# Editing a minibinder against PTS sugar transporter subunit IIA

The target was PTS sugar transporter subunit IIA from Limosilactobacillus fermentum.

Target sequence: MSLNVVLKKFTQISSYDEWIDKIFSVVKTGLPKNDIIRNINYRDSLGSSRIDKNLILPHIVNGELQESYVVISQINKAVRYIDCKPVSNAIVVVSKPNDPSVGSFIDRLVDDEFIQRICNGKLNNQKLRELLKGKR

Starting minibinder sequence: MKVEMTPEEEKRAKELEPLYDRRMKANKEEIKELGLTKKQLEQGKRLFLKNLVNGEIMFLKEVFTPIIEDDNQ

Folding the sequences together gives this model.
Amino acid sequence: MSLNVVLKKFTQISSYDEWIDKIFSVVKTGLPKNDIIRNINYRDSLGSSRIDKNLILPHIVNGELQESYVVISQINKAVRYIDCKPVSNAIVVVSKPNDPSVGSFIDRLVDDEFIQRICNGKLNNQKLRELLKGKR
Amino acid sequence: MKVEMTPEEEKRAKELEPLYDRRMKANKEEIKELGLTKKQLEQGKRLFLKNLVNGEIMFLKEVFTPIIEDDNQ
Repeated sequence: MSLNVVLKKFTQISSYDEWIDKIFSVVKTGLPKNDIIRNINYRDSLGSSRIDKNLILPHIVNGELQESYVVISQINKAVRYIDCKPVSNAIVVVSKPNDPSVGSFIDRLVDDEFIQRICNGKLNNQKLRELLKGKR
Repeated sequence: MKVEMTPEEEKRAKELEPLYDRRMKANKEEIKELGLTKKQLEQGKRLFLKNLVNGEIMFLKEVFTPIIEDDNQ
């Protein structure tokens, strides 16, 4: 059982709600999409997940997951996030409780270069694999 | 409120401080509006990092609401 880190890019997204819906329409976690979205909405009610000027980090923990997921997602035109500021990059963490692989991924978020590589808009699957490998 | 960490957790928390710093910088207007004392800010940092070491990324309201409420009791 390992961490699933996936990259999802979209165009024609007009709102944060549409963005989250699109992510979990294509990323299958084994849980009902609407349960994941409800979880994310509850967490958003607890405050902004923003961790950089153009990056948010929604994070949920669910004990019914078989595997943990990290969805790195980018949209071509920024949308208004819950803090009323634009955003076009998201790292959405859907985690089993106490998953060490998620902790290892979180360690990467302290690295400015890692964040910049995610946010610069030129990321693809090959570059993501290289980025994830290069820190070990 | 007391947030206890083992020596290993303290070391990990120090390594993870840049992520806390990012969260605070990205949300500085929201933080300023809370009117936090220096002690409350220190407690919140400690709470955020304790949870982060355990794989939980808290949101600012989750961090500071219980600290403010504890001080008001």

All structures and outcomes here were predicted by computation, and none was tested in the laboratory.

1. Our model suggested that F59P greatly enhanced recognition of the target. In a binder loop, Phe59 had lain against target Arg43, Leu46, Gly47, Ser48 and Ser49, whereas proline gave up the serines. The binder gained hydrogen bonds elsewhere, including one from Glu30 to the backbone of target Ser48, and lost others. A smaller residue may have let the loop settle more comfortably. This became the best design so far.

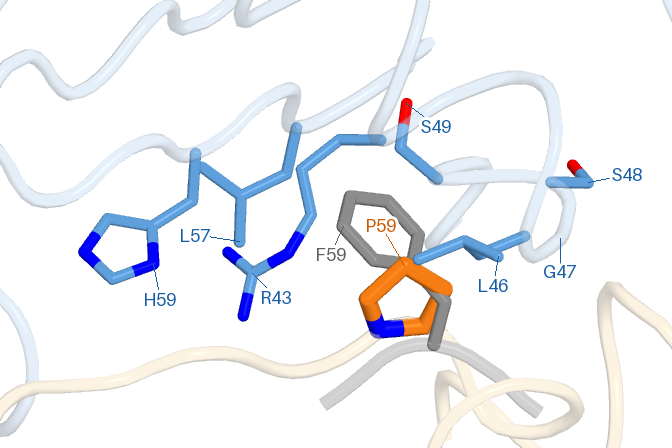
F59P near target Arg43, Leu46 and Gly47, with the old side chain gray, the new one orange and target residues blue. Only one of the repeated predictions is pictured each time, with dashes for its possible hydrogen bonds; a bond that most other predictions lack is treated as absent in the text.

2. The predicted consequence of L16S+R22N was greatly weakened binding. In the binder's first helix, Leu16 had only grazed the target, but Arg22 had formed salt bridges with target Asp52 and Asp112. The candidate could not be placed reliably and was dropped. Short, neutral asparagine cannot replace those charge pairs, making R22N the likelier cause, although it was not tested alone.

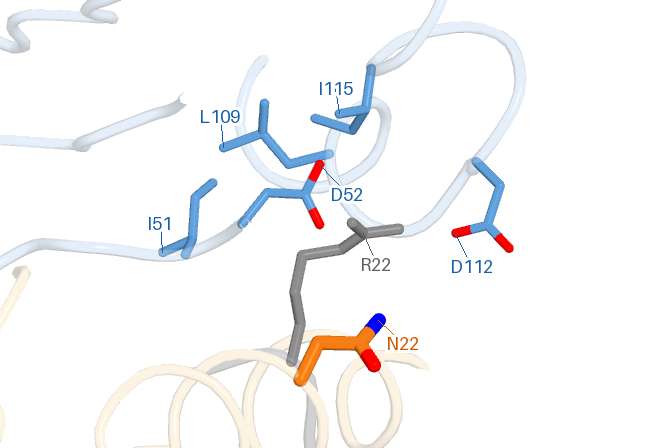
R22N laid onto the earlier pose, near target Asp52, Asp112 and Ile115.

3. With K61H, the minibinder was predicted to bind more loosely than the best design so far. At this position in its third helix, lysine and histidine alike only brushed target Leu46 and Gly47, so local contacts did not explain the decline. Some distant contacts disappeared, including the bond from binder Glu30 to target Ser48. Lys61 stayed.

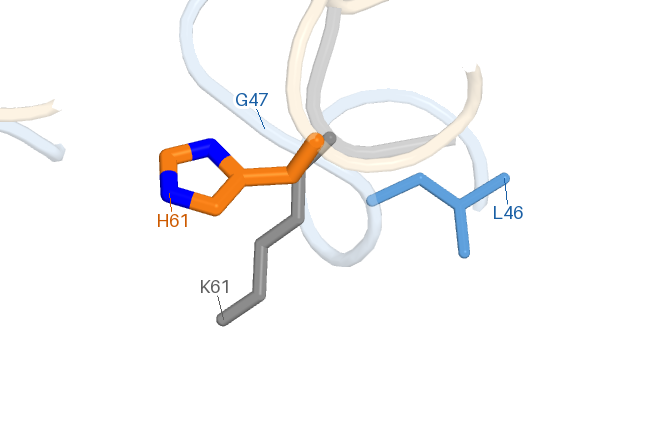
K61H beside target Leu46 and Gly47.

4. The model suggested that E30R+I57V strongly hindered recognition. In the binder's first helix, Glu30 had hydrogen-bonded to the backbone of target Ser48, while arginine reached toward target Ser45 and Leu46 instead. In the loop, valine kept the contacts of Ile57 with target Leu57, His59 and Ile106. Binder Arg22 also lost its salt bridge to target Asp52. Either the charge reversal or the smaller hydrophobic side chain could have been responsible, and neither was kept.

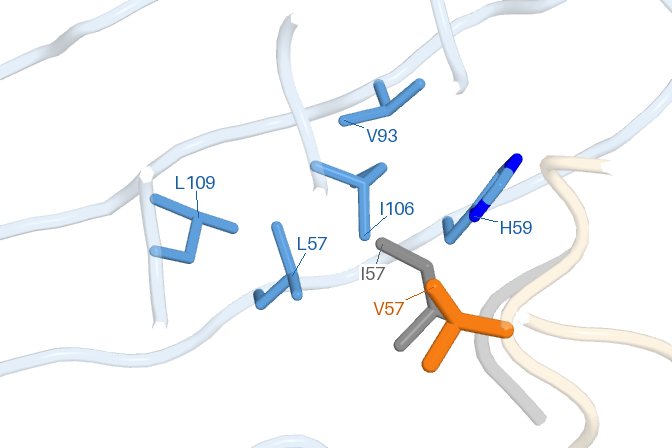
I57V among target Leu57, His59 and Ile106.

5. The computed consequence of N27Q was preserved binding. Asn27, in the binder's first helix, had hydrogen-bonded to target Ser48 and the backbone of Arg50. Glutamine bonded to the backbones of both, so a slightly longer amide apparently served the same purpose. With no clear gain, Asn27 remained.

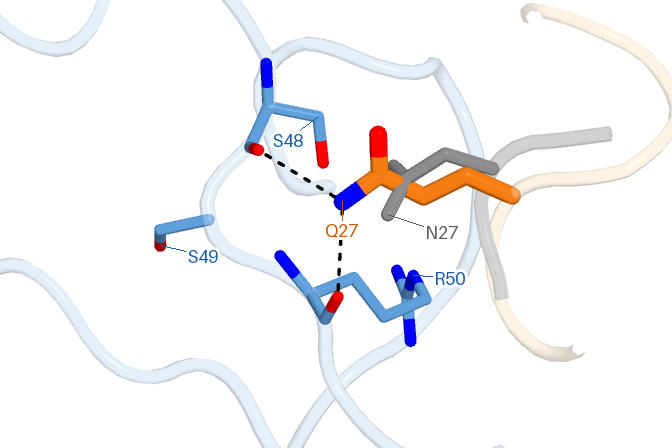
N27Q beside target Ser48, Ser49 and Arg50.

6. Next came L19M+A26I, which gave a much looser predicted binder than the best design so far. Both positions lay in the binder's first helix. Met19 added target Val110 to leucine's contact with Leu109, and Ile26 added target Asp52 to alanine's contacts with Arg50 and Ile51. Touching more of the target was not enough, perhaps because branched isoleucine crowded a close approach. The pair was discarded without the edits being separated.

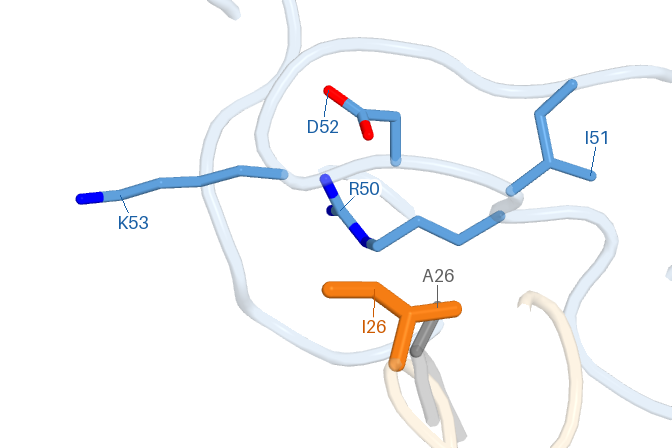
A26I facing target Arg50, Ile51 and Asp52.

7. Our model suggested that R23K+N54H enhanced recognition. In the binder's first helix, lysine kept the packing of Arg23 against target Ile51 but gave up its hydrogen bonds to the backbones of target Ser49 and Arg50. In the second helix, His54 touched target Asn98 only lightly, as asparagine had. These contacts did not account for the gain, and neither edit could be credited alone. Both were carried forward.

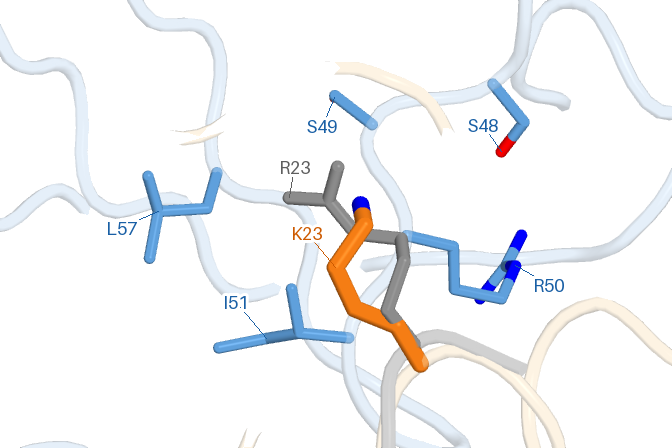
R23K near target Ser49, Arg50 and Ile51.

8. The expected consequence of M24I+I57Y was much weaker binding. Position 24, in the binder's first helix, made no lasting target contact with either residue. In the loop, Tyr57 still lay against target Leu57 and His59 but lost Ile106, and its backbone hydrogen bond moved from His59 to Arg43. The salt bridge between binder Glu56 and target Arg43 also vanished. The bulky ring probably fitted this site poorly, though M24I may have contributed. Both edits were dropped.

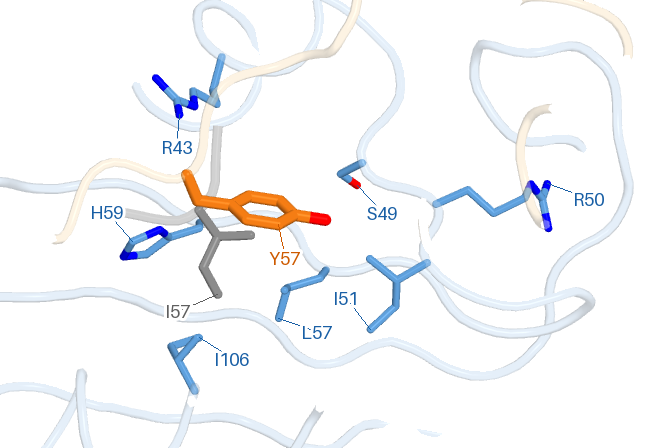
I57Y among target Arg43, Leu57, His59 and Ile106.

9. When E56K was evaluated, the resulting binder was modelled as looser than the best design so far. Glu56, in the binder loop, had formed a salt bridge with target Arg43 and rested against His59. Lysine lost the bridge and scarcely reached the histidine. A positive charge was presumably unwelcome beside the target's arginine, and Glu56 was retained.

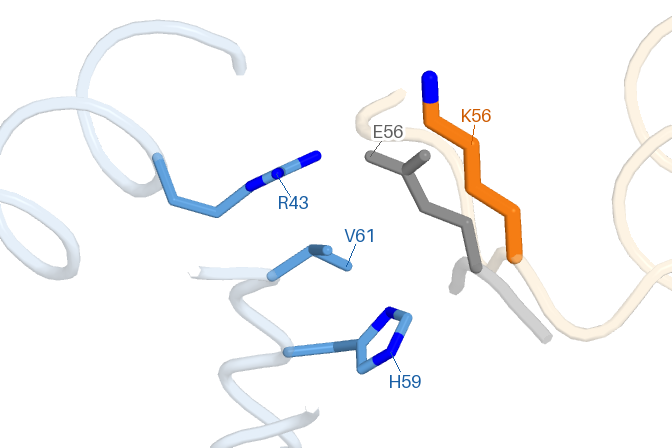
E56K near target Arg43, His59 and Val61.

10. The model suggested that G55D left recognition essentially unaffected. Gly55, in the binder loop, had made a backbone hydrogen bond to target His59, whereas aspartate leaned against target Ile106. Gains and losses along the binder's first helix may have cancelled out. The position evidently had room for a small side chain, but the edit was not adopted.

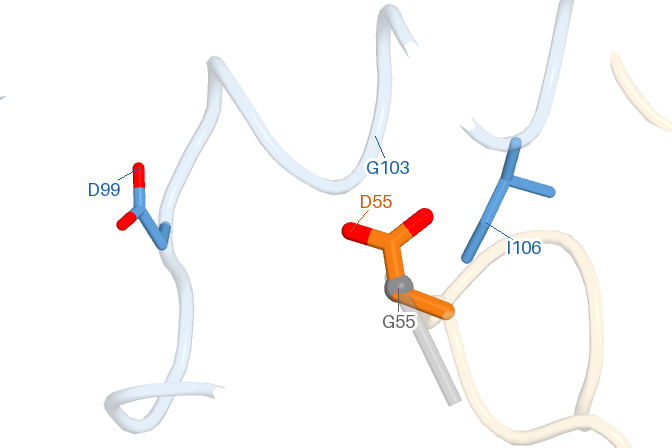
G55D near target Asp99, Gly103 and Ile106.

11. The predicted consequence of N27R was sharply weakened binding. The hydrogen bonds from binder Asn27 to target Ser48 and Arg50 had no clear replacement, since no trustworthy pose emerged. Glutamine had been tolerated here, so arginine's greater length or its positive charge near target Arg50 was the probable obstacle. Asn27 stayed.

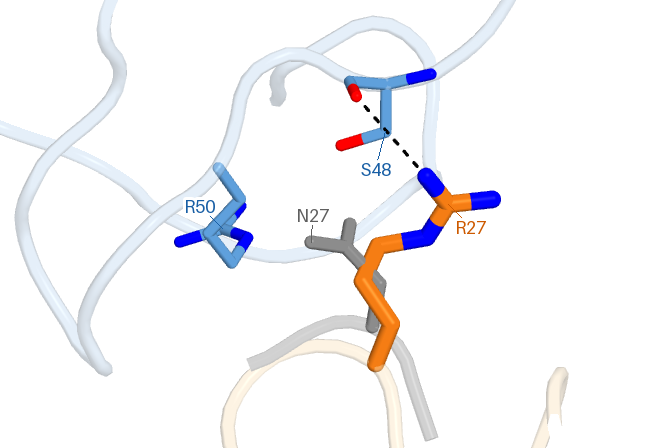
N27R beside target Ser48 and Arg50.

12. Evaluating E30N gave a binder predicted to be far looser than the best design so far. Binder Glu30 had reached the backbone of target Ser48, but the shorter, uncharged asparagine held no stable contact. Binder Glu56 also lost its salt bridge to target Arg43. Glutamate's reach and charge plausibly suited this target loop, which agreed with the earlier candidate containing E30R. The edit was rejected.

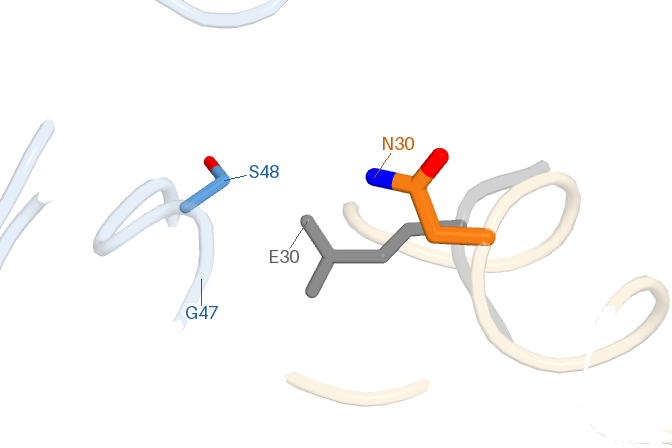
E30N near target Gly47 and Ser48.

13. Our model suggested that E62D hindered recognition. In the binder's third helix, Glu62 had formed a salt bridge with target Arg43, packed against Leu46 and made a backbone-to-backbone hydrogen bond with that leucine. Aspartate kept only a faint touch on Leu46. With the same charge but one methylene fewer, it was apparently too short, so Glu62 remained.

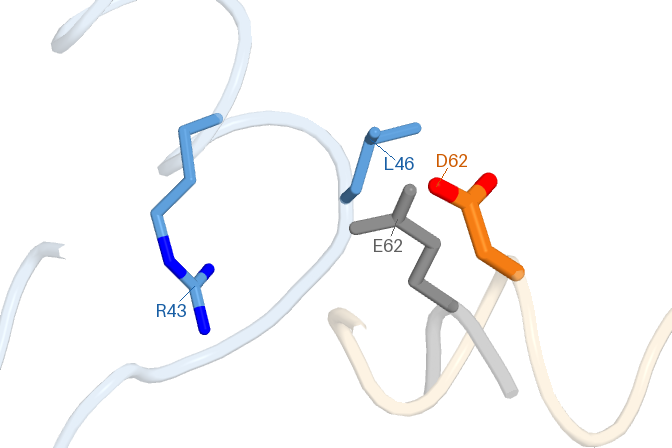
E62D beside target Arg43 and Leu46.

14. The computed consequence of K23R+P59S was largely unchanged binding. Binder Arg23 recovered its hydrogen bonds to the backbones of target Ser49 and Arg50. In the loop, Ser59 lost proline's packing on target Arg43, kept Gly47 and bonded to the backbone of Leu46. This fitted the idea that small size mattered at position 59, although the edits might have offset each other. Lys23 and Pro59 were kept.

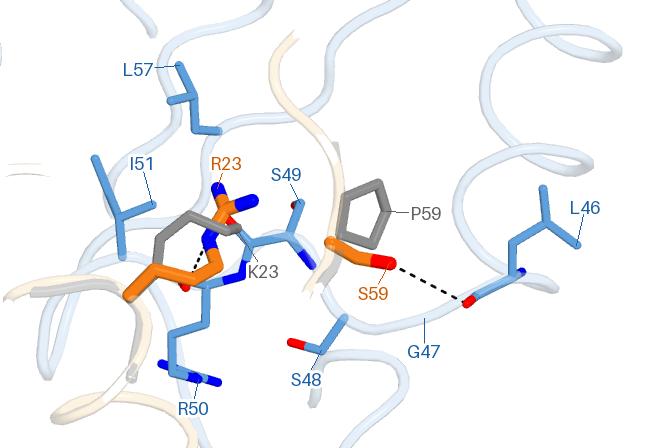
K23R+P59S along target Leu46 to Ile51.

15. With G55S, the minibinder was predicted to bind more tightly than the best design so far. Where binder Gly55 had offered only a backbone hydrogen bond to target His59, serine bonded to the backbones of target Asp99 and Gly103 and packed against Val102. Its hydroxyl can donate as well as accept hydrogen bonds, which may explain why it helped where aspartate had not. The edit was carried forward.

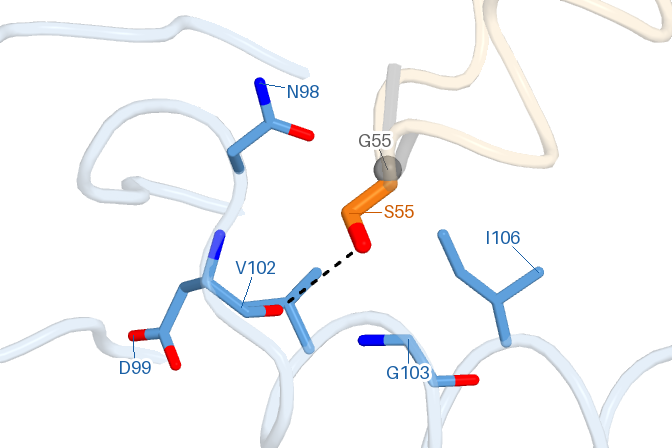
G55S near target Asp99, Val102 and Gly103.

16. The model suggested that A26I+H54Y severely hindered recognition. Binder Ala26 had nestled against target Arg50, Ile51 and Asp52, and binder His54 had by now formed a hydrogen bond with target Asn98. The candidate had no dependable pose and was discarded. A second large decline involving A26I pointed toward crowding at position 26, but the larger ring at position 54 could also have interfered.

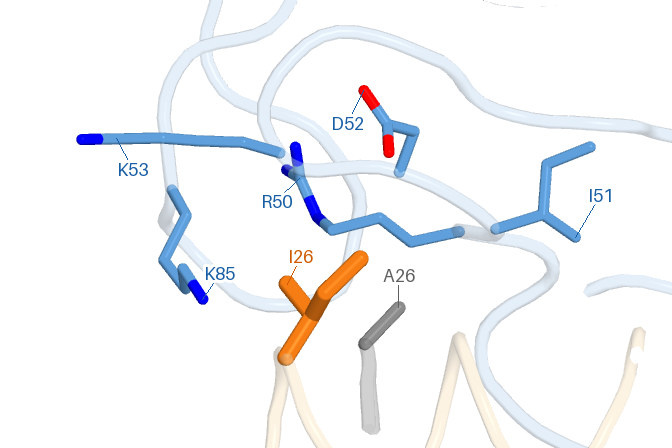
A26I near target Arg50, Ile51, Asp52 and Lys85.

17. The expected consequence of P66M was preserved binding. Neither proline nor methionine at this position in the binder's third helix made sustained contact with the target, which probably explained the indifference. Pro66 stayed.

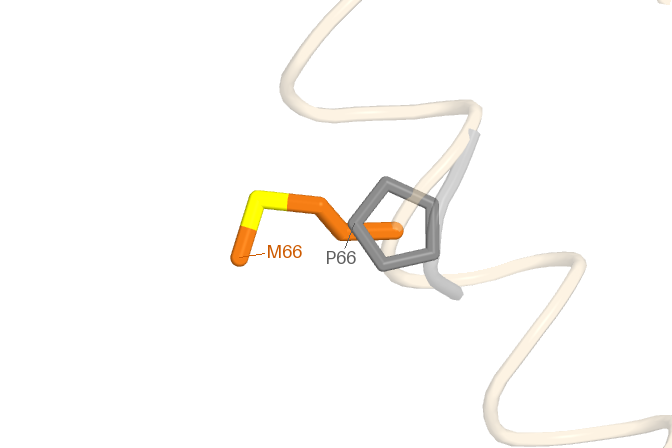
P66M, with no target residue close enough to be drawn.

18. The candidate carrying L52A+E56D was modelled as binding about as tightly as the best design so far. In the binder's second helix, alanine gave up the contact of Leu52 with target Ile106. In the loop, Asp56 lost glutamate's packing on target His59 but kept Val61 and the salt bridge to Arg43. Charge thus seemed more important than length at position 56. Neither edit was adopted.

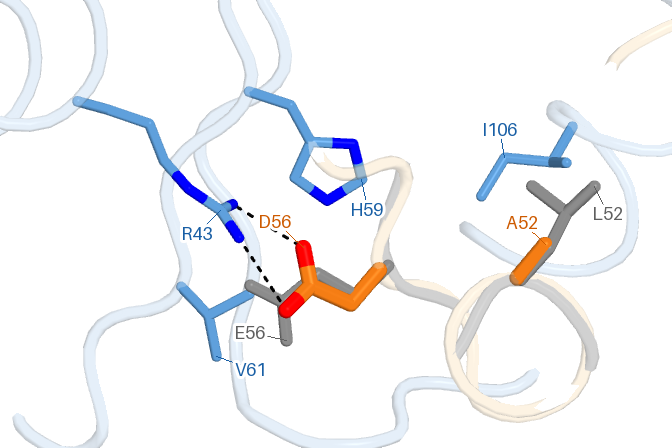
L52A+E56D near target Arg43, His59, Val61 and Ile106.

19. Our model suggested that V53A+E56D greatly hindered recognition. Position 53, in the binder's second helix, had no persistent target contact before or after, yet the pose shifted. Binder Asp56 lost the bridge to target Arg43 and merely grazed Gly103. Because E56D had been tolerated alongside L52A, Val53 may have supported the binder's own fold, though V53A was never tested alone. Both edits were dropped.

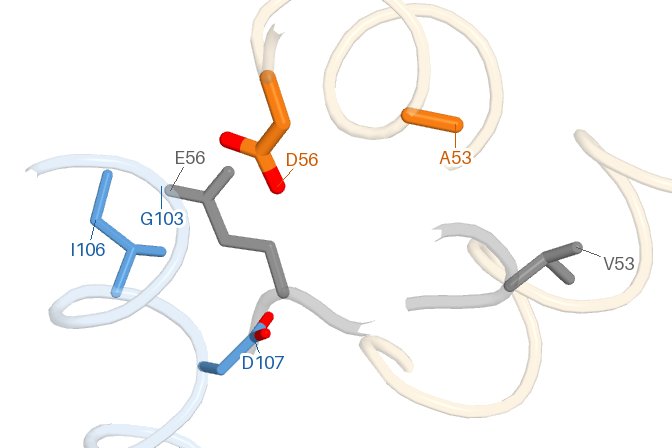
V53A+E56D near target Gly103, Ile106 and Asp107, with the old binder laid onto the new pose.

The best design overall was candidate 15, which combined F59P, R23K+N54H and G55S. It had a confidently modelled interface and was predicted to bind far better than the starting design.

Final sequence: MKVEMTPEEEKRAKELEPLYDRKMKANKEEIKELGLTKKQLEQGKRLFLKNLVHSEIMPLKEVFTPIIEDDNQ

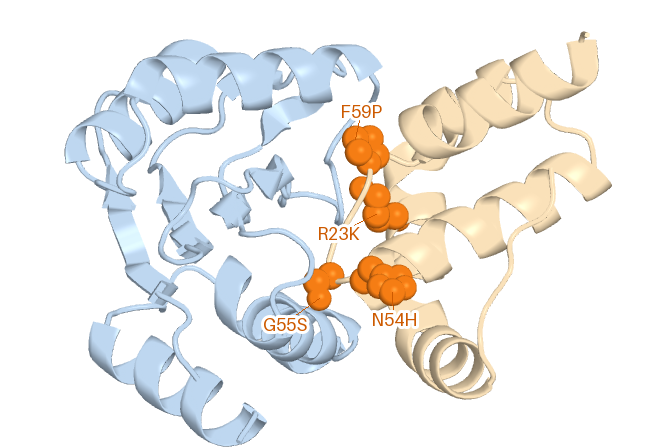
The final complex, with the target pale blue, the binder pale orange and side chains that differ from the start as orange spheres.

For this target, the predictions favored an interface carried by the binder's first helix and by the loop and helix start spanning positions 55 to 62. On the first helix, they favored a long positive side chain at 22 for target Asp52 and Asp112, a neutral amide at 27 for target Ser48 and Arg50, and glutamate at 30 for the Ser48 backbone. Alanine at 26 and isoleucine at 57, the latter against target Leu57 and Ile106, appeared worth keeping, though the evidence for positions 22, 26 and 57 came only from paired edits.

Around the loop, the predictions favored serine at 55, a small residue such as proline at 59, lysine over histidine at 61, and acids facing target Arg43: glutamate at 62, and glutamate or, in some contexts, aspartate at 56. They disfavored positive charge at 27 or 56, shorter side chains at 30 or 62 and, more tentatively, extra bulk at 26 or 57 and trimming Val53.